The target is the divalent-cation tolerance protein CutA from Insolitispirillum peregrinum.

Target sequence: MSRQTETDVQILYCTAADQQQALAIGQSLVDARLAACVNILGPMTSIYRWEDKTETSVEVAFIVKTTTECVDLAISLIKNMHSYELPCIVTVPVSGGCGDFLSWIRQSVAR

Starting nanobody, numbered sequentially along the chain: EVQLVESGGGLVQAGGSLRLSCVASGISLKNILLAWYRQPPGNERDWVATILNGLTRLADSVKGRFTVSRDNAKNTLYLQMNSLEPEDTATYYCWDVQNDIWGQGTLVTVSS

This is the structural model for those sequences.
Amino acid sequence: MSRQTETDVQILYCTAADQQQALAIGQSLVDARLAACVNILGPMTSIYRWEDKTETSVEVAFIVKTTTECVDLAISLIKNMHSYELPCIVTVPVSGGCGDFLSWIRQSVAR
Amino acid sequence: EVQLVESGGGLVQAGGSLRLSCVASGISLKNILLAWYRQPPGNERDWVATILNGLTRLADSVKGRFTVSRDNAKNTLYLQMNSLEPEDTATYYCWDVQNDIWGQGTLVTVSS
């Protein structure tokens, strides 16, 4: 299997305050066809500095599989539904993968 | 009670234009993810356009011919349709994606 150097497929790495928020966001993204799927990875421990203190909290990580054309609207929807003032939403370009799976992602989003 | 009501549909000749409206009551459309879908006769609903705040996307089949916009003062979502073609014939629906509320639809018929 040959790998593409770059594709029009994007992964968003995101966090949510809890499972319920991740589910609500994921459902909205898929229903709006702004994502082909959303994987909720479950609870995690976050360690970060906030206002000069090291903080520890439990959050939920989730992954959004989508296309470049959907990213801006997907980010805006996630921000709109998120409880945090500064939510973690970052993009990771997909360099390649299973062609059939990449095609399924493209077919599953609004185009 | 939240309602979306589409209007502006009708019969138009190919090459013509129509402007569809979707008026909301019971909810503000500001900061709501809104979409236009259409259902051609005998077919499934197809995505046409999406808008959230200042961000818009249009289906490839309508790019350059359609535009989507929102007037917050009138609590109304618009779909401007230019250069209409017979394949644009469909019932057009507006959808509040976040609250899962659909309008009743407005029929657009494009004759050749």

All structures and binding effects here are computed, not measured.

## Variant 1: L52M, A59E

In the nanobody's CDR2, Leu52 rests on target Ser76 and Leu77, while Ala59 grazes target Arg111. The pair of edits underperforms the starting design in silico. No reliable pose emerges, and this variant alone cannot show which edit is responsible.

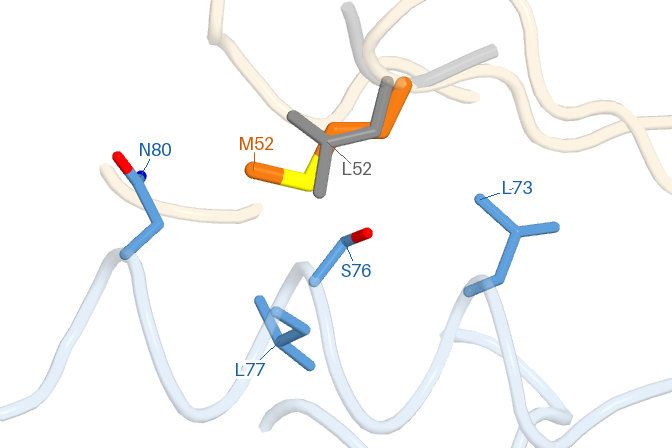
L52M near target Leu73, Ser76, Leu77 and Asn80, with the old side chain gray, the new one orange and target residues blue. Dashes in these pictures mark polar contacts in a single prediction; only those that persist from model to model count as bonds in the text.

## Variant 2: N53F, A59S

CDR2 residues Asn53 and Ala59 lie at the fringe of the interface, brushing target Ser76 and Arg111 respectively. The calculation strongly disfavors this variant. Its placement is uncertain, so neither the bulky ring nor the added hydroxyl can be singled out.

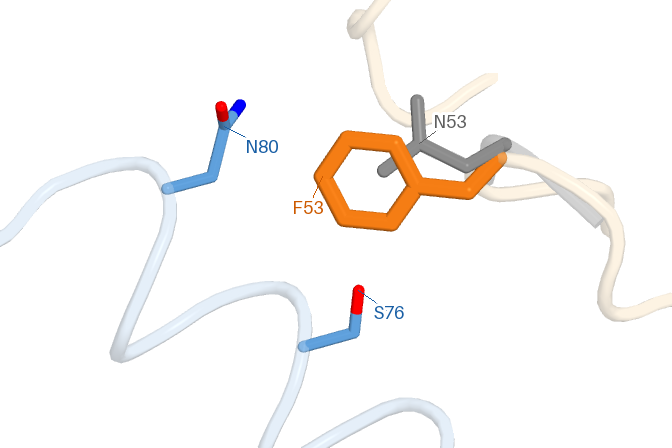
N53F overlaid on the earlier design's pose, near target Ser76 and Asn80.

## Variant 3: A59E

Ala59, in faint contact with target Arg111, now changes alone. By the model, the nanobody is much less likely to bind. Glutamate could in principle pair with the arginine, but no dependable pose appears, and alanine's slight contact does not explain so large a loss.

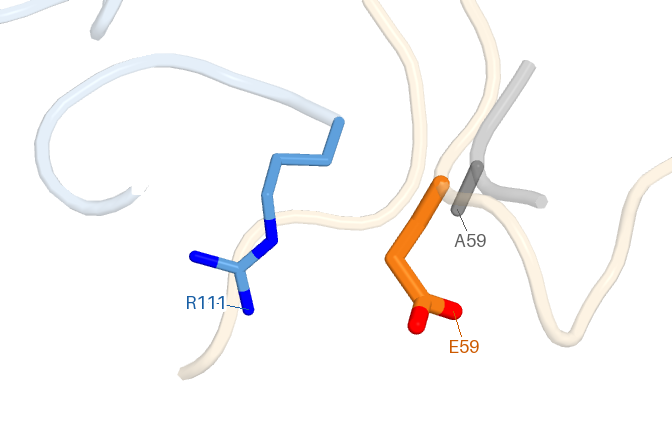
A59E beside target Arg111.

## Variant 4: S28T, I32Q, D100N

Ser28 and Ile32 in CDR1 and Asp100 in CDR3 have no steady contact with the target. The variant outperforms the start in silico and becomes the running best, carrying all three edits forward. The new residues make no steady contact either, but nanobody Leu33 now reaches target Leu34. The benefit may come indirectly through loop shape, and no single edit can be credited.

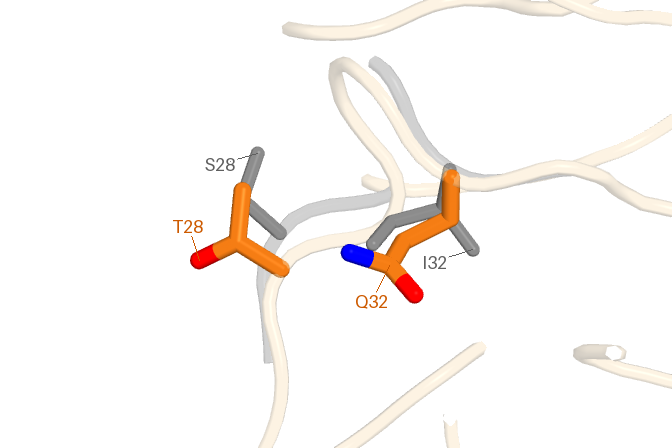
I32Q and S28T, with no target residue close enough to draw.

## Variant 5: N31T, A59G

Asn31 in CDR1 has a backbone hydrogen bond with target Asn80, and Ala59 skims target Arg111. These edits are expected to hurt badly. The model cannot settle on a pose. Branched threonine and flexible glycine could each alter the backbone, but their effects are not separated.

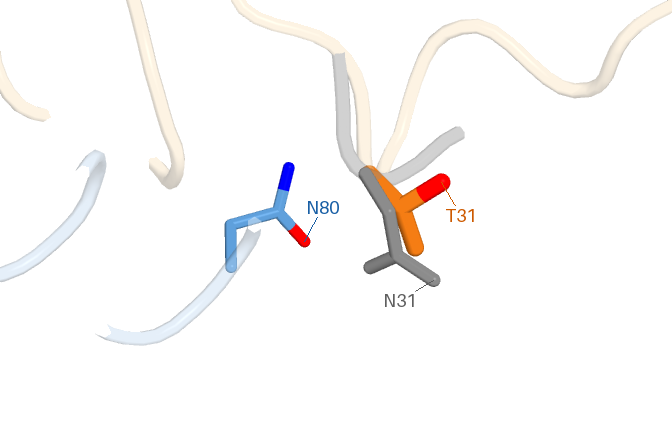
N31T next to target Asn80.

## Variant 6: L33Y, L55W, R57M

Leu33 in CDR1 contacts target Leu34 and Leu77, and Leu55 in CDR2 contacts target Asp72 and Leu73. Nanobody Arg57 lies against target Glu69, Cys70 and Leu73, with a salt bridge to Glu69 and hydrogen bonds to the Glu69 and Ala110 backbones. The variant falls far below the running best in silico. It has no credible pose, perhaps because the rings crowd the surface or because methionine lacks arginine's polar bonds.

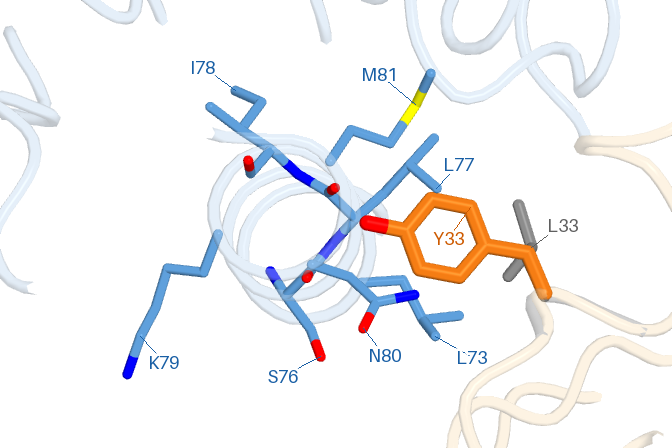
L33Y overlaid on the earlier design's pose, near target Leu73, Ser76, Leu77, Asn80 and Met81.

## Variant 7: L33G, L55N

Nanobody Leu33 covers target Leu34 and Leu77, and nanobody Leu55 covers target Asp72 and Leu73. Binding becomes much less likely, by the model, and no stable placement is found. Both edits remove nonpolar surface that faces target leucines, a plausible cause.

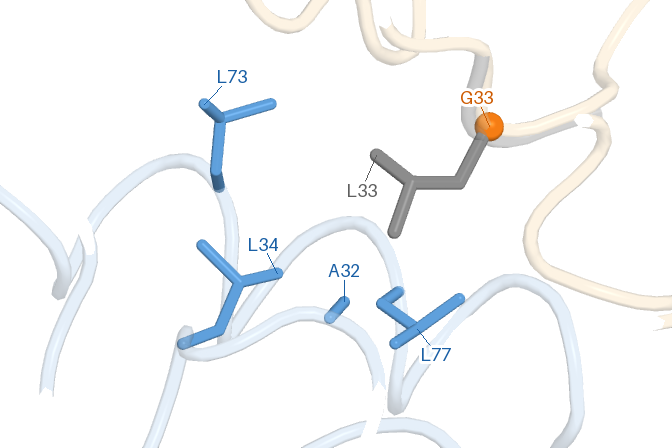
L33G overlaid on the earlier design's pose, near target Ala32, Leu34, Leu73 and Leu77.

## Variant 8: T56M, W95M

Thr56 in CDR2 only brushes target Leu73, whereas Trp95 in CDR3 leans on target Asp31. This combination is heavily disfavored by the calculation. The pose is unresolved, and losing tryptophan's broad ring may matter, though that edit is not isolated.

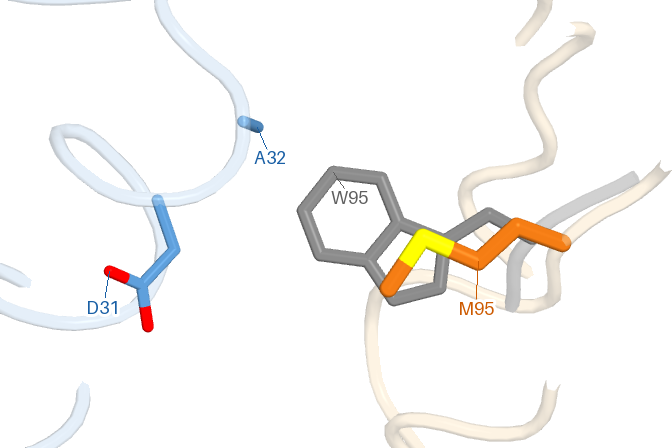
W95M near target Asp31 and Ala32.

## Variant 9: T50Q, N53D

In CDR2, Thr50 sits against target Leu73, and Asn53 lightly touches target Ser76. The calculation favors this variant, and both edits enter the running best.

Gln50 hydrogen-bonds to the backbone of target Ala32, while Asp53 grazes target Ser76 and Asn80. Nanobody Arg57 gives up its salt bridge and backbone bond to target Glu69, gaining bonds to the backbones of target Arg33 and Val109. Nanobody Leu33 loses target Leu34. The new backbone bonds probably outweigh these losses, although the two edits cannot be judged separately.

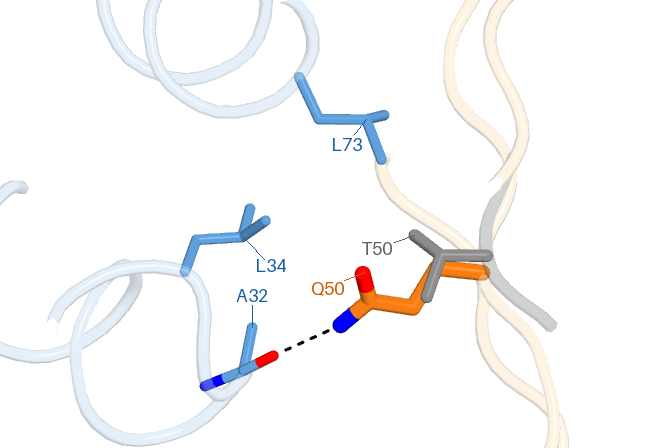
T50Q among target Ala32, Leu34 and Leu73.

## Variant 10: Q50W, V97N, Q98I

Nanobody Gln50 bonds to the backbone of target Ala32. In CDR3, Val97 touches that same alanine, and Gln98 lies on target Leu77 and Met81. The variant underperforms by a wide margin in silico.

Trp50 contacts target Arg33, Leu34, Leu73 and Ala110, Asn97 hydrogen-bonds to target Ser28, and Ile98 keeps only target Met81. Nanobody Asp53 gains a bond to target Asn80, and nanobody Arg57 regains the Glu69 salt bridge. However, the bonds to the target backbone at Ala32, Arg33 and Val109 disappear, which suggests they are worth more than their replacements.

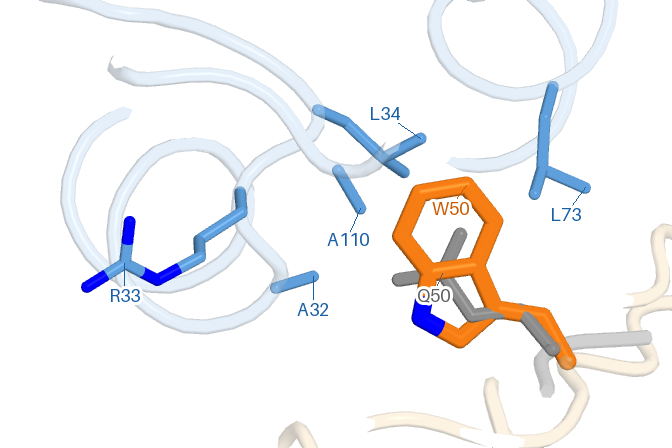
Q50W among target Ala32, Arg33, Leu34, Leu73 and Ala110.

## Variant 11: L55E

Nanobody Leu55 rests on a target helix at Asp72 and Leu73. This single edit is expected to hurt severely, and it leaves no trustworthy pose. Glutamate would put a negative charge beside the aspartate and remove nonpolar cover from the target leucine, and either could explain the drop.

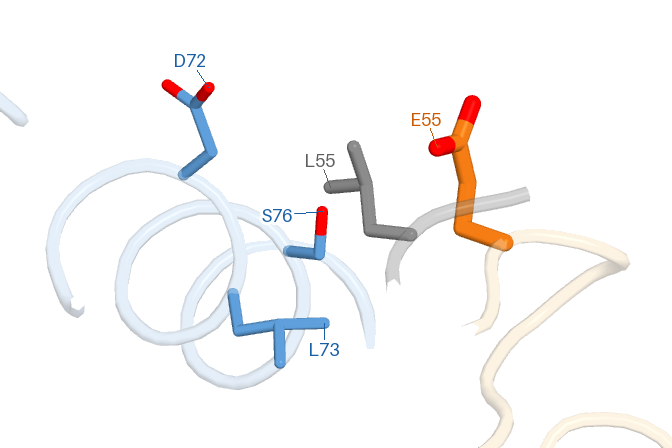
L55E near target Asp72, Leu73 and Ser76.

## Variant 12: L33G, L52R

Nanobody Leu33 and Leu52 both contact target Leu77, and Leu52 also meets target Ser76. The model finds this variant far less likely to bind and cannot place it reliably. Removing one side chain and charging the other probably spoils the nonpolar patch around Leu77.

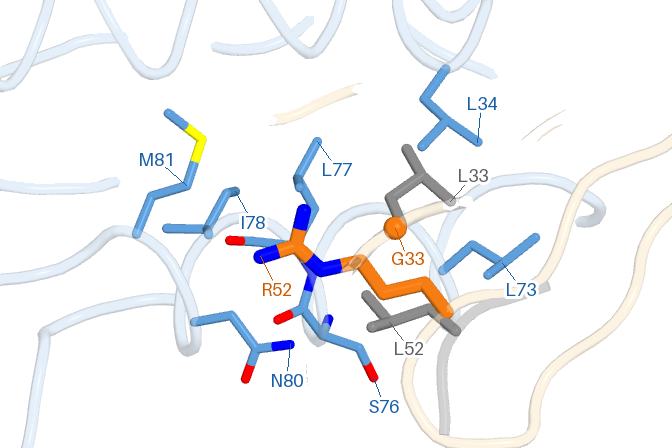
L52R and L33G overlaid on the earlier design's pose, near target Leu34, Leu73, Ser76, Leu77 and Asn80.

## Variant 13: L52M

Nanobody Leu52, lying on target Ser76 and Leu77, is the only residue changed. The variant outperforms the running best in silico and replaces it.

Met52 keeps both contacts and extends to target Asn80, to which nanobody Gln98 regains a hydrogen bond it had at the start. A longer, flexible, still nonpolar side chain seems to follow this helix better. Variant 1's loss therefore probably came from A59E, though the background differs.

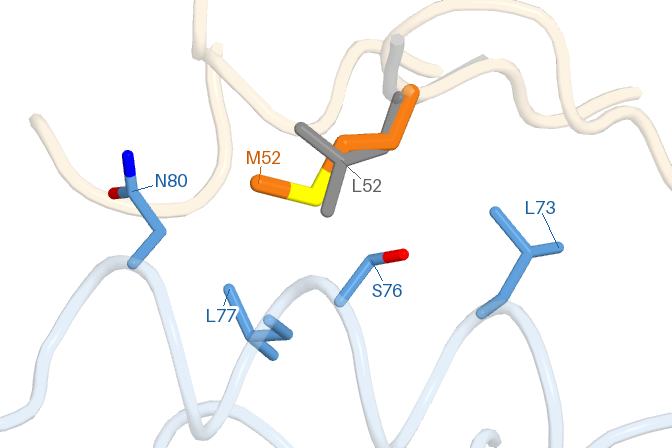
L52M alongside target Leu73, Ser76, Leu77 and Asn80.

## Variant 14: R57L, W95K, Q98Y

Nanobody Arg57 bonds to the target backbone at Arg33 and Val109 and lies against Glu69, Cys70 and Leu73. In CDR3, Trp95 covers target Asp31 and Ala32, while Gln98 touches target Leu77 and Met81 and bonds to Asn80. The calculation sharply disfavors these edits. No clear pose remains, plausibly because several anchors change at once.

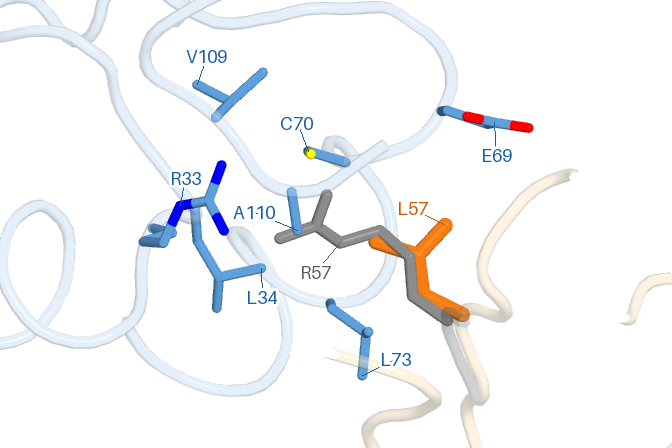
R57L near target Arg33, Glu69, Cys70, Leu73 and Val109.

## Variant 15: L55F, T56D, V97Y

On the nanobody, Leu55 contacts target Asp72 and Leu73, Thr56 skims target Leu73, and Val97 meets target Ala32. A large loss of binding is expected. Without a reliable pose, crowding by either ring and the added negative charge all remain possible causes.

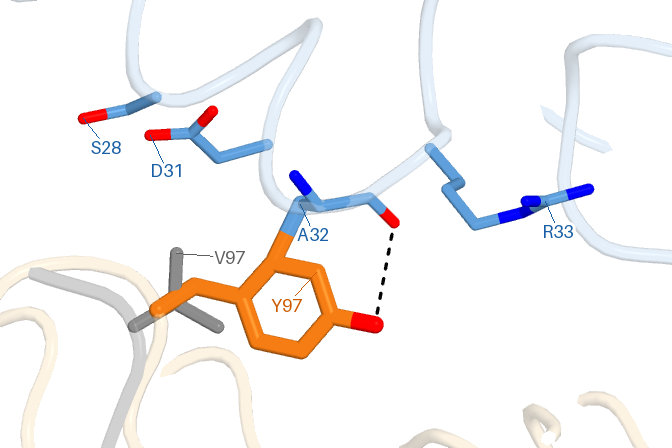
V97Y near target Ser28, Asp31, Ala32 and Arg33.

## Variant 16: R57K

Nanobody Arg57 runs along target Glu69, Cys70 and Leu73 and bonds to the backbones of target Arg33 and Val109. The lysine variant underperforms in silico.

Lys57 preserves the packing, forms a salt bridge with target Glu69 and bonds to the target Ala110 backbone, but loses the links to Arg33 and Val109. Positive charge alone seems insufficient, since arginine's forked tip can donate hydrogen bonds across a wider span.

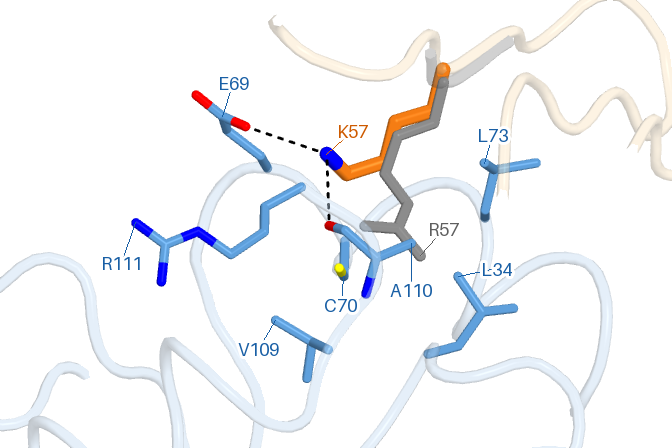
R57K near target Glu69, Cys70, Leu73, Val109 and Ala110.

## Variant 17: V97K

Val97 in CDR3 sits against target Ala32. With lysine there, the model judges binding much less likely and gives no convincing pose. A long, charged side chain probably fits poorly against this small nonpolar residue.

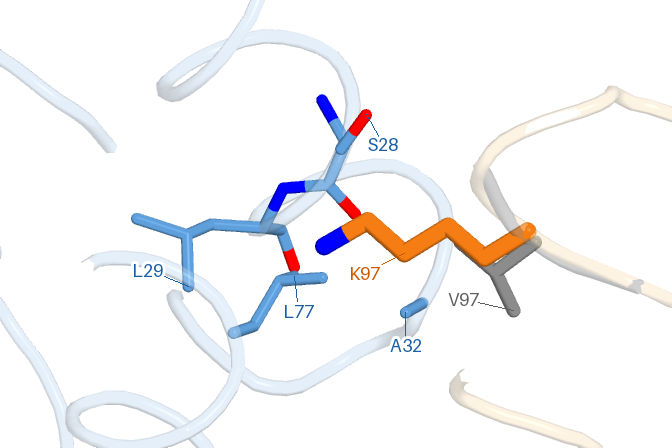
V97K overlaid on the earlier design's pose, near target Ser28, Leu29, Ala32 and Leu77.

## Variant 18: L33V, T56W, Q98Y

Nanobody Leu33 and Gln98 share target Leu77, with Gln98 also touching target Met81 and bonding to Asn80. Thr56 in CDR2 grazes target Leu73. The variant is strongly disfavored by the calculation, and its pose is uncertain. Valine may be too short or the rings too large.

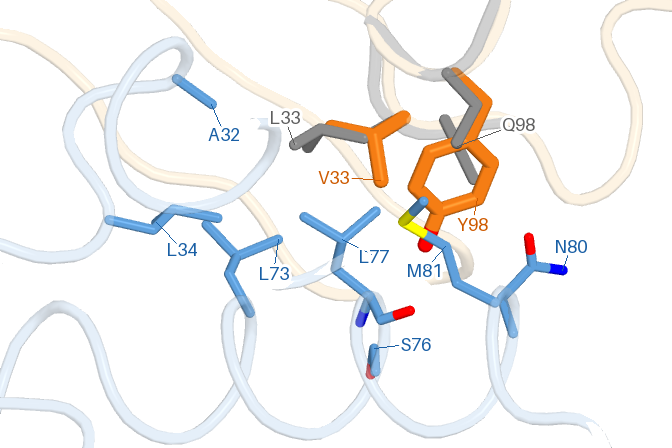
Q98Y and L33V overlaid on the earlier design's pose, near target Leu73, Leu77, Asn80 and Met81.

## Variant 19: L33A, T56L, R57N

Nanobody Leu33 contacts target Leu77 and Thr56 brushes target Leu73, while Arg57 spans target Glu69, Cys70 and Leu73 and bonds to the Arg33 and Val109 backbones. In silico, this variant greatly underperforms the running best. No firm pose emerges, possibly because alanine and asparagine cannot reach the old partners.

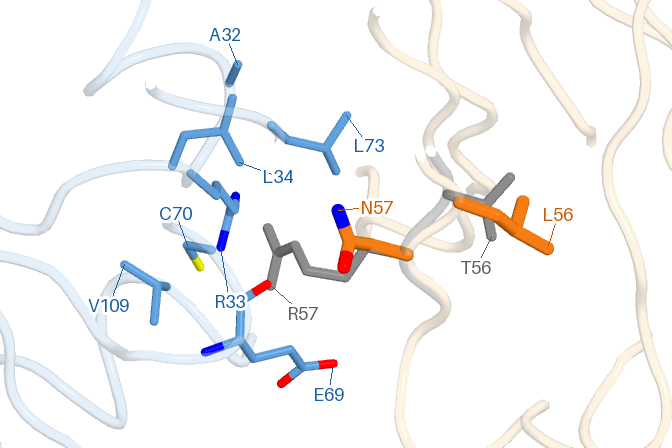
R57N and T56L overlaid on the earlier design's pose, near target Arg33, Glu69, Cys70, Leu73 and Val109.

## The resulting design

Variant 13 is the overall best, carrying S28T, I32Q, T50Q, L52M, N53D and D100N. The calculation favors it greatly over the start, with moderate confidence in the interface.

Final sequence: EVQLVESGGGLVQAGGSLRLSCVASGITLKNQLLAWYRQPPGNERDWVAQIMDGLTRLADSVKGRFTVSRDNAKNTLYLQMNSLEPEDTATYYCWDVQNNIWGQGTLVTVSS

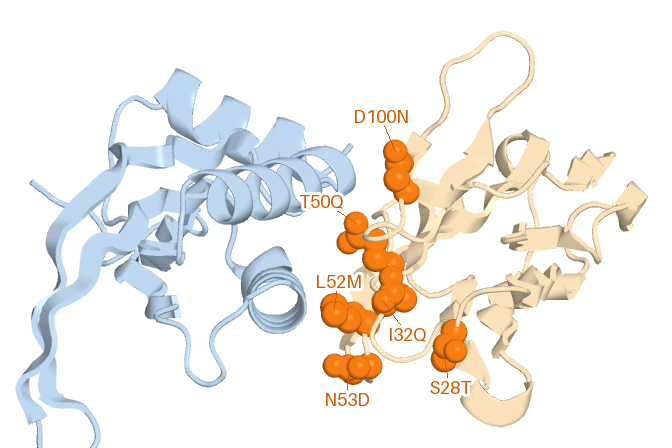
The whole final complex, with the target pale blue, the nanobody pale orange and side chains that differ from the start as orange spheres.

## What CutA wants from a binder

The predictions favor nonpolar cover along the target helix bearing Leu73 and Leu77, supplied by nanobody Leu33, Met52 and Leu55. Nanobody Gln98 and the Asn31 backbone add hydrogen bonds to target Asn80, while Trp95 and compact Val97 cover target Asp31 and Ala32.

They also favor long donors that reach the target backbone: nanobody Gln50 for Ala32, and Arg57 for Arg33 and Val109. From the framework, Trp47 contacts target Arg33 and Ala110, and Lys63 pairs with target Glu69, though neither nanobody residue was varied.

Single edits argue against glutamate at nanobody positions 55 and 59 and lysine at 57 and 97. Shrinking Leu33 or introducing aromatic rings is also disfavored, but that evidence comes only from combined edits.